# Mutating a nanobody against a dynein light chain

Target, a dynein light chain from Plagiorchiida: MGEVSAIVEGCTMNDEMLEEAVAVSSEAMQQFTLNKDIAAYVKREFDKKYDKSWHCVVGRDYGSFVTHETEHFVDFRLEGLAFLLFKTV

Starting nanobody (VHH): EVQLVESGGGLVQPGRSLTLSCAASGFTFSNYPMGWYRQAPGKQRELVAAISSGGTKYADSVKGRFTISRDNAKNSIYLQMNSLRPEDTALYYCARLFEGRGIPIAFYWGQGTQVTVSS

Backbone model:
Amino acid sequence: MGEVSAIVEGCTMNDEMLEEAVAVSSEAMQQFTLNKDIAAYVKREFDKKYDKSWHCVVGRDYGSFVTHETEHFVDFRLEGLAFLLFKTV
Amino acid sequence: EVQLVESGGGLVQPGRSLTLSCAASGFTFSNYPMGWYRQAPGKQRELVAAISSGGTKYADSVKGRFTISRDNAKNSIYLQMNSLRPEDTALYYCARLFEGRGIPIAFYWGQGTQVTVSS
């Protein structure tokens, strides 16, 4: 088994929020196997901590283009799984 | 501005050794974990080795063959690669890291240095 690492593809979040995104996503992957359940967990945790409304997409190979609030966007990979997490009004 | 410049790559035969270097600037070097990542053609970028105040970490595929080190006086990290194999062929990147609850997070990258292991 190799070491786990988050590889950030794009980010406008501050470092604290980015650290939280990675940690919550790792927690979700430990609890759930279906990508939709992983995404739901991450979205709900961010709604609780950083106010509504967050959106999360989880998958292995997809394109995306979204509009988001300033400083509330991240796109990263964790164990080969891509996470898109962003906030809107 | 964070700048990371990798060097030391090249073409080598299997079983040989190389040392990669990464010179860092634009931040307080000693305050940050650092890492080496690599990307082979058609594959995703992967962690090779990381170094922090808590020690070193290595991918399973390189344990016992590769050694990461740092020299804070020179603002540099190094990767000693021994017993090289064709599967080590990749573009090697230096990264400034931070950690989210023990998970290295790689966001700031150099341009990479190519290592090719071939007969």
């Amino acid at each position: 088994m190799g070491e786990v690492s988050a590889i950030v593809e794009g980010c406008t979040m501050n470092d604290e929020m980015l650290e939280e995104a990675v940690a919550v996503s790792s927690e979700a992957m430990q609890q759930f196997t279906l990508n939709k359940d992983i995404a739901a967990y991450v979205k709900r945790e961010f709604d609780k901590k950083y106010d509504k409304s967050w959106h999360c997409v989880v998958g292995r190979d997809y394109g995306s283009f979204v509009t988001h609030e300033t400083e509330h966007f991240v796109d990263f990979r964790l164990e080969g799984l891509a996470f898109l997490l962003f906030k809107t009004v | 501005e964070v700048q990371l410049v990798e060097s030391g790559g090249g073409l080598v035969q299997p079983g040989r050794s190389l040392t990669l270097s990464c010179a860092a600037s634009g931040f307080t070097f000693s305050n940050y974990p650092m890492g080496w990542y690599r990307q082979a053609p058609g594959k995703q970028r992967e962690l090779v080795a990381a170094i922090s105040s808590g020690g070193t970490k290595y991918a399973d595929s390189v344990k016992g063959r590769f050694t990461i080190s740092r020299d804070n006086a020179k603002n540099s990290i190094y990767l000693q690669m021994n017993s090289l194999r064709p599967e080590d062929t990749a573009l090697y990147y230096c990264a400034r890291l931070f950690e989210g609850r023990g998970i290295p997070i790689a966001f700031y990258w150099g341009q990479g240095t190519q290592v090719t292991v071939s007969s």

Residues are numbered sequentially along each chain, not by an antibody scheme. The target site comprised the N-terminal loop (M1 to E3), a strand region (V4 to C11) and a neighbouring helix (D15 to S26). The binder's CDR3 paired with the strand through the backbone of P104 and A106, and laid F98, R101, I103 and I105 against the helix. Binder framework residues, including Y37 and W109, also touched the strand.

No affinity measurements underlie this account; the structures and outcomes are all predictions. Each candidate was built on the baseline, the best design up to that point, and compared with it.

## 1. K57H

With K57H, predicted affinity for the target stayed about where it was. In CDR2, lysine had rested against target E3. Histidine kept that contact and hydrogen-bonded to the backbone of target M1 and G2, while binder P104 lost its hydrogen bond to target S5. The changes may have cancelled out, and the mutation was not kept.

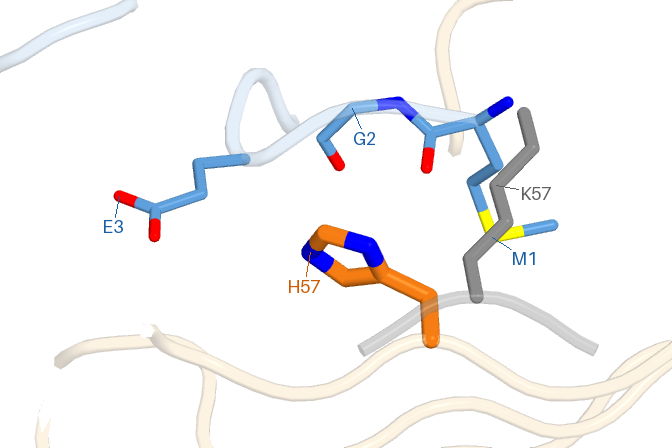
K57H, with the old side chain in gray, the new one in orange and target M1, G2 and E3 in blue. Only one of the repeated predictions is pictured each time, with dashes for its possible hydrogen bonds; the text follows the consensus of the predictions, so the two can differ.

## 2. I105A

With I105A, the binder was expected to bind far less tightly. This CDR3 isoleucine had nestled against L18, E19 and V22 of the target helix, and the alanine candidate could not be placed reliably. Shortening the side chain probably removed a hydrophobic anchor. I105 stayed.

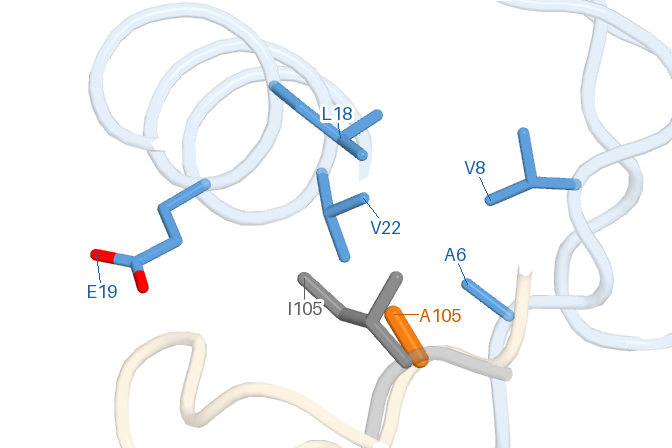
I105A beside target L18, E19 and V22.

## 3. P104I

Variant P104I had increased predicted affinity relative to the baseline. The proline backbone had hydrogen-bonded to target S5 and A6. Isoleucine paired with the backbone of V4 and A6 and touched M1 and G2. Binder K57 also gained a salt bridge to target E3, and binder E99 reached target M1 and G2. Proline is rigid and lacks a backbone NH, so replacing it plausibly eased the loop's fit along the strand. P104I was carried forward.

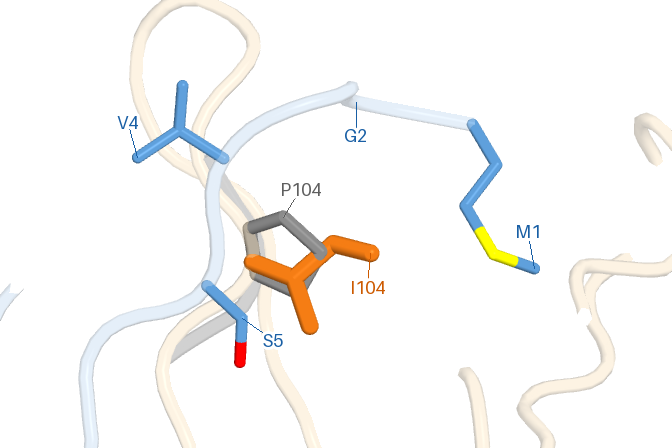
P104I with target M1, G2, V4 and S5.

## 4. F98P/A106L

Introducing F98P/A106L gave a large decline in predicted binding. Binder F98 had lain against target L18 and E19, and binder A106 had paired with the backbone of target A6 and V8. No dependable complex emerged. Proline may have distorted CDR3, or leucine crowded the strand, but the effects could not be separated. Both were dropped.

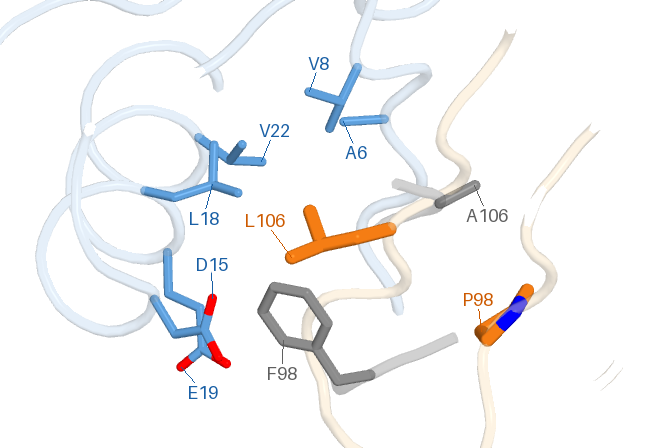
F98P/A106L with target A6, V8, D15, L18, E19 and V22.

## 5. R101H/A106W

Assessed for target binding, R101H/A106W was predicted to bind much less strongly than the baseline. Histidine still touched target A23 but lost arginine's salt bridge to E20. Tryptophan preserved the backbone pairing and reached target I7, while binder Y37 lost its hydrogen bond to target S5. A new salt bridge from binder R45 to target E9 apparently did not compensate. Neither mutation could be blamed alone, and neither was kept.

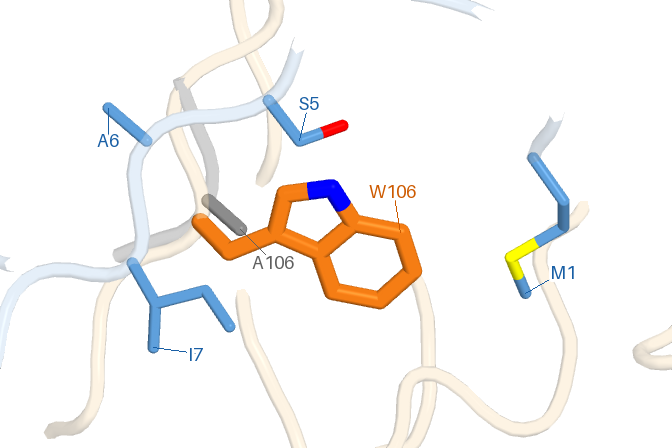
A106W near target M1, S5, A6 and I7.

## 6. G102L

In modelled binding, G102L was severely impaired. The CDR3 glycine had made a backbone hydrogen bond with target E3, whereas leucine only grazed G2, E3 and V4. The salt bridge from binder K57 to target E3 also disappeared. Glycine, which was retained, may permit a loop shape that leucine cannot easily adopt.

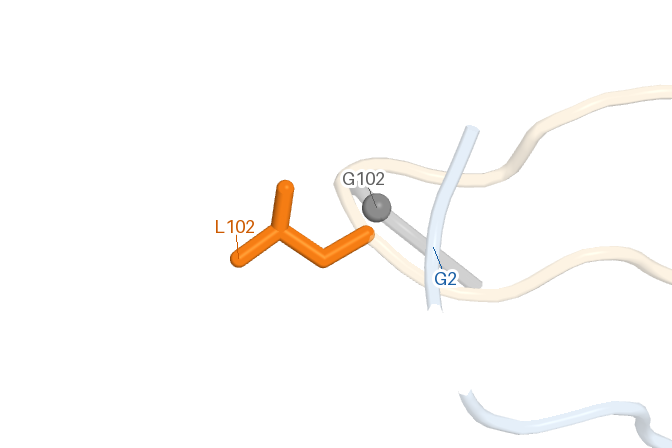
G102L next to target G2.

## 7. F98Y

In the case of F98Y, predicted affinity held roughly steady. Tyrosine added a hydrogen bond to target E19 but gave up phenylalanine's contact with L18, and binder Y37 lost its bond to target S5. Trading hydrophobic contact for a polar one seemed to bring no net benefit, so the baseline stood.

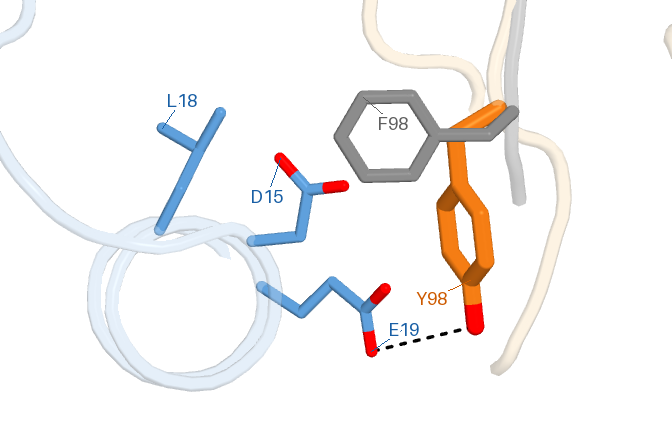
F98Y with target D15, L18 and E19.

## 8. I103Q

With I103Q, the binder was expected to bind less tightly. Glutamine touched the same target residues as isoleucine, V4 and V22, and binder Y37 again lost its hydrogen bond. A polar amide probably suited the two valines less well than a hydrocarbon side chain. I103 was retained.

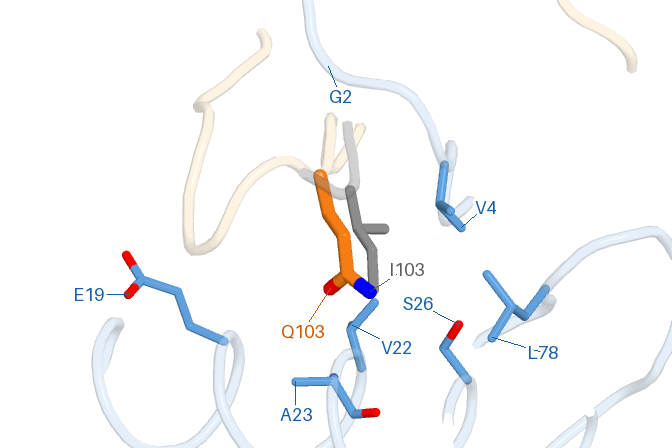
I103Q among target residues including V4, V22, S26 and L78.

## 9. R101G

Variant R101G roughly matched the baseline in predicted affinity. Glycine gave up the salt bridge to target E20 and most contact with A23, but also removed a positive charge from beside target K49. Binder I103 gained contacts with target S5, A6 and S26. These changes may have offset one another, and the mutation was not adopted.

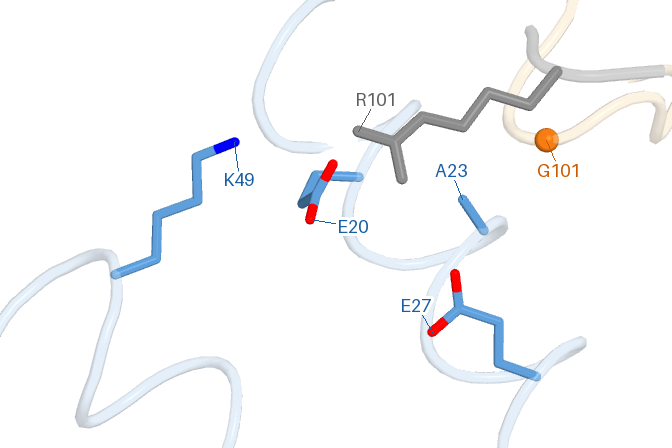
R101G with target E20, A23, E27 and K49.

## 10. S52T/I104W

Introducing S52T/I104W brought a decline in predicted binding. In CDR2, serine had skimmed target M1, and threonine made no lasting contact. Tryptophan kept the backbone pairing with target V4 and A6 but lost touch with M1, as did binder A50 and E99. The large ring may have displaced the target's N-terminus, although its effect was not isolated. Both mutations were discarded.

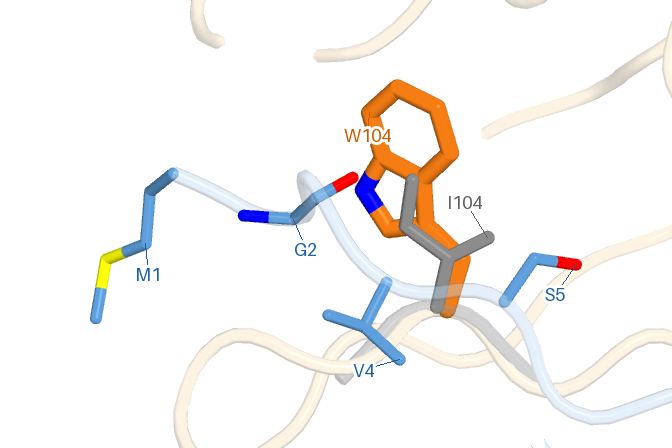
I104W beside target M1, G2, V4 and S5.

## 11. A106Y

The A106Y candidate was predicted to bind the target far less strongly than the baseline. Alanine had paired with the backbone of target A6 and V8; with tyrosine, no reliable binding arrangement was found. This single mutation suggested that bulk is poorly tolerated here, which could also explain candidates 4 and 5. A106 stayed.

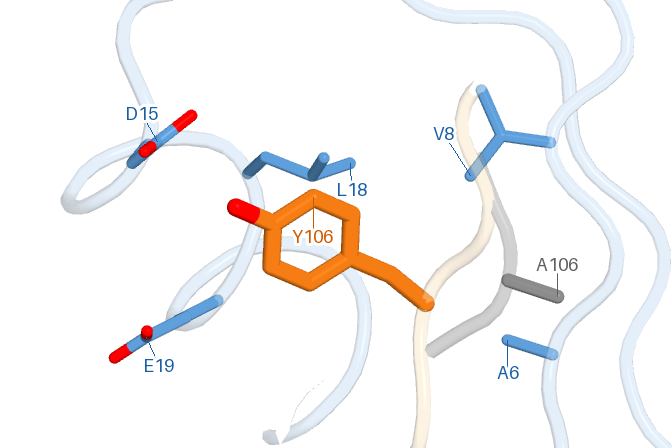
A106Y with target A6, V8, D15, L18 and E19.

## 12. I104F

As for predicted binding, I104F was essentially unchanged. Phenylalanine kept the backbone bond to target A6 but lost the one to V4 and the contacts with M1 and G2. Binder Y37 and I103 gained contact with target S5. Isoleucine's particular contacts therefore looked replaceable, though it remained in the baseline.

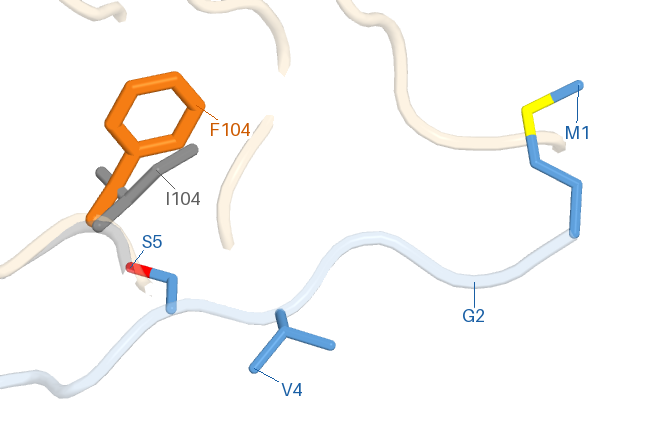
I104F near target M1, G2, V4 and S5.

## 13. I103M/A106Y

In the case of I103M/A106Y, predicted affinity fell sharply. Binder I103 had touched target V4 and V22, and binder A106 had paired with the strand, but the new complex was too uncertain to interpret. A106Y alone had already caused a large loss, leaving methionine's effect unknown. Neither was kept.

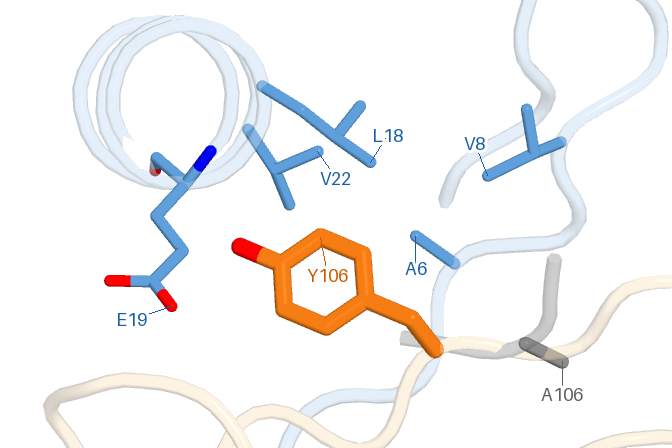
A106Y alongside target A6, V8, L18, E19 and V22.

## 14. S52F

With S52F, the binder was expected to bind about as tightly. Serine had only brushed target M1, and phenylalanine found no stable partner. Binder I104 gained a backbone hydrogen bond to target S5, while binder K57 lost its salt bridge to target E3. The ring appeared to add little and was not adopted.

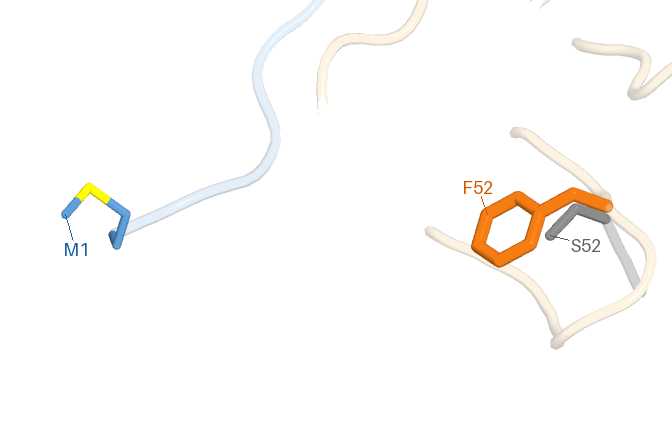
S52F beside target M1.

## 15. F98D

Variant F98D was about level with the baseline in computed affinity. Aspartate lost the ring's contacts with target L18 and E19 and put a negative charge near target D15. Both changes would ordinarily be unfavorable, so the contacts did not explain this tolerance. The baseline stood.

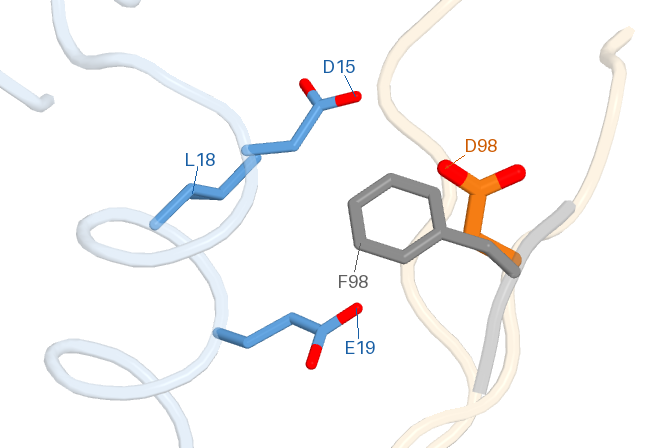
F98D near target D15, L18 and E19.

## 16. S52N/F98L

Introducing S52N/F98L gave an improvement in predicted binding. Asparagine settled against target M1, which serine had scarcely reached. Leucine kept the contacts with target L18 and E19 and added D15. Binder F107 gained target G10, although binder Y37 lost its hydrogen bond and binder W109 left target I7. A closer fit at either mutated position may have helped, but neither was tested alone. Both were carried forward.

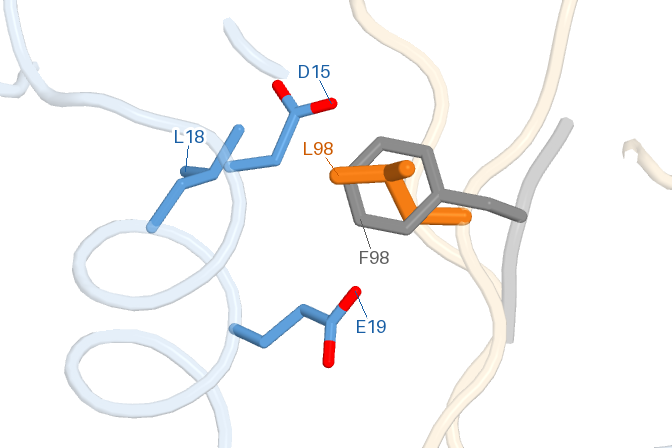
F98L with target D15, L18 and E19.

## 17. I51V

Assessed against the target, I51V was predicted to bind about as strongly as the baseline. Both side chains at this CDR2 position only grazed target M1, so losing a methyl group probably mattered little. Binder W109 regained contact with target I7, but the mutation was not kept.

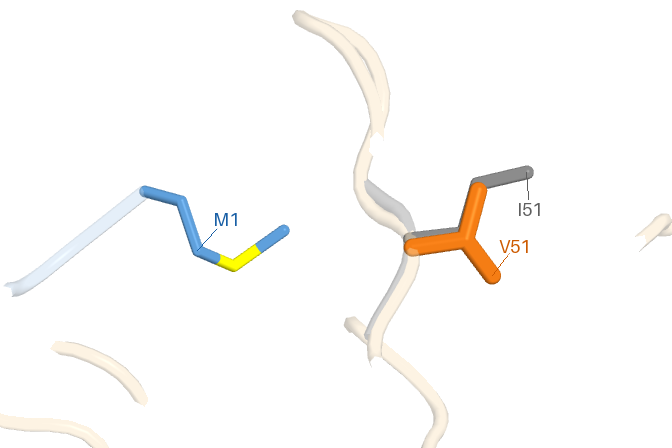
I51V near target M1.

## 18. T56I

In modelled binding, T56I was effectively unchanged. The CDR2 threonine had made marginal contact with target M1, and isoleucine made none that lasted. Binder W109 again reached target I7. Position 56 seemed peripheral, and threonine stayed.

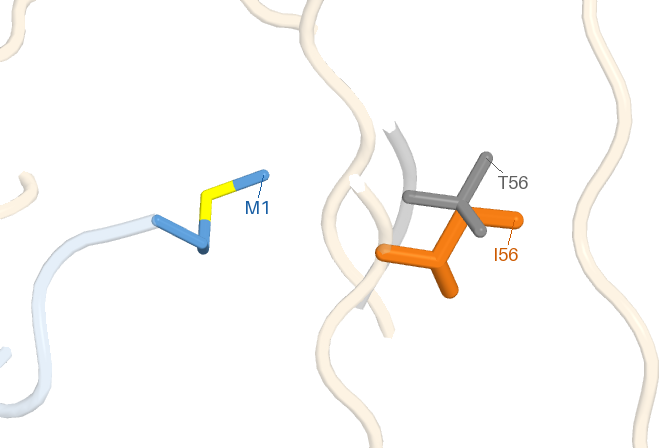
T56I with target M1.

## 19. G100V

With G100V, predicted affinity for the target increased. The CDR3 glycine had made no steady contact, whereas valine sat against E19 and A23 of the target helix. Binder Y37 also recovered its hydrogen bond to target S5. The small branched side chain probably covered helix surface that glycine had left open. G100V was carried forward.

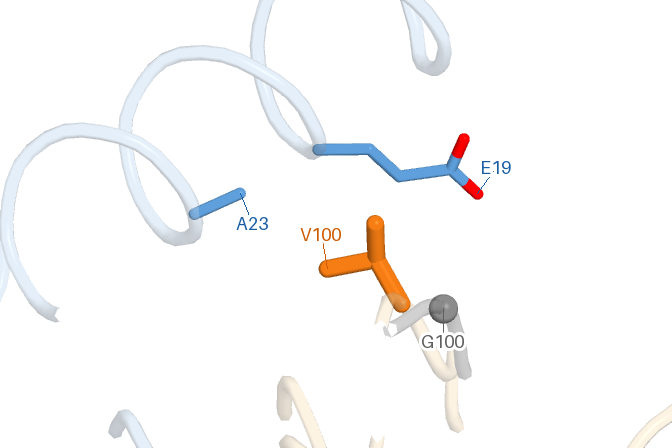
G100V beside target E19 and A23.

## The resulting design

The best design was S52N/F98L/G100V/P104I, predicted to bind far better than the starting nanobody, with a confidently modelled interface.

Final sequence: EVQLVESGGGLVQPGRSLTLSCAASGFTFSNYPMGWYRQAPGKQRELVAAINSGGTKYADSVKGRFTISRDNAKNSIYLQMNSLRPEDTALYYCARLLEVRGIIIAFYWGQGTQVTVSS

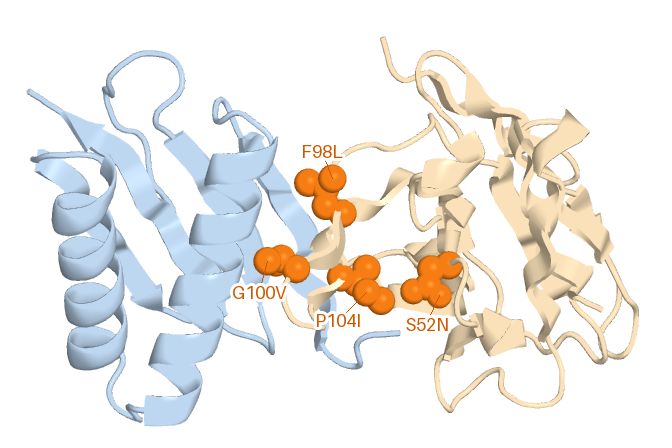
The final complex, with the target pale blue, the binder pale orange and side chains that differ from the start as orange spheres.

## What the target wants from a binder

The predictions favored a CDR3 that pairs with the target strand while covering the adjacent helix with hydrophobic side chains. Binder positions 104 and 106 carried the pairing with target V4, A6 and V8. Position 104 did better with isoleucine than proline and accepted phenylalanine, while 106 favored the small alanine.

Against the helix, the predictions favored isoleucine at binder 103 and 105 and valine at 100. Leucine at 98 helped in combination with asparagine at 52, although 98 tolerated quite different chemistries. The salt bridge from binder R101 was dispensable, and single CDR2 mutations at 51, 52, 56 and 57 made little difference.

The predictions argued against bulk at binder 106, a shortened side chain at 105, a polar amide at 103 and leucine in place of G102. Tryptophan at 104 was also suspect, though it was tried only alongside another mutation.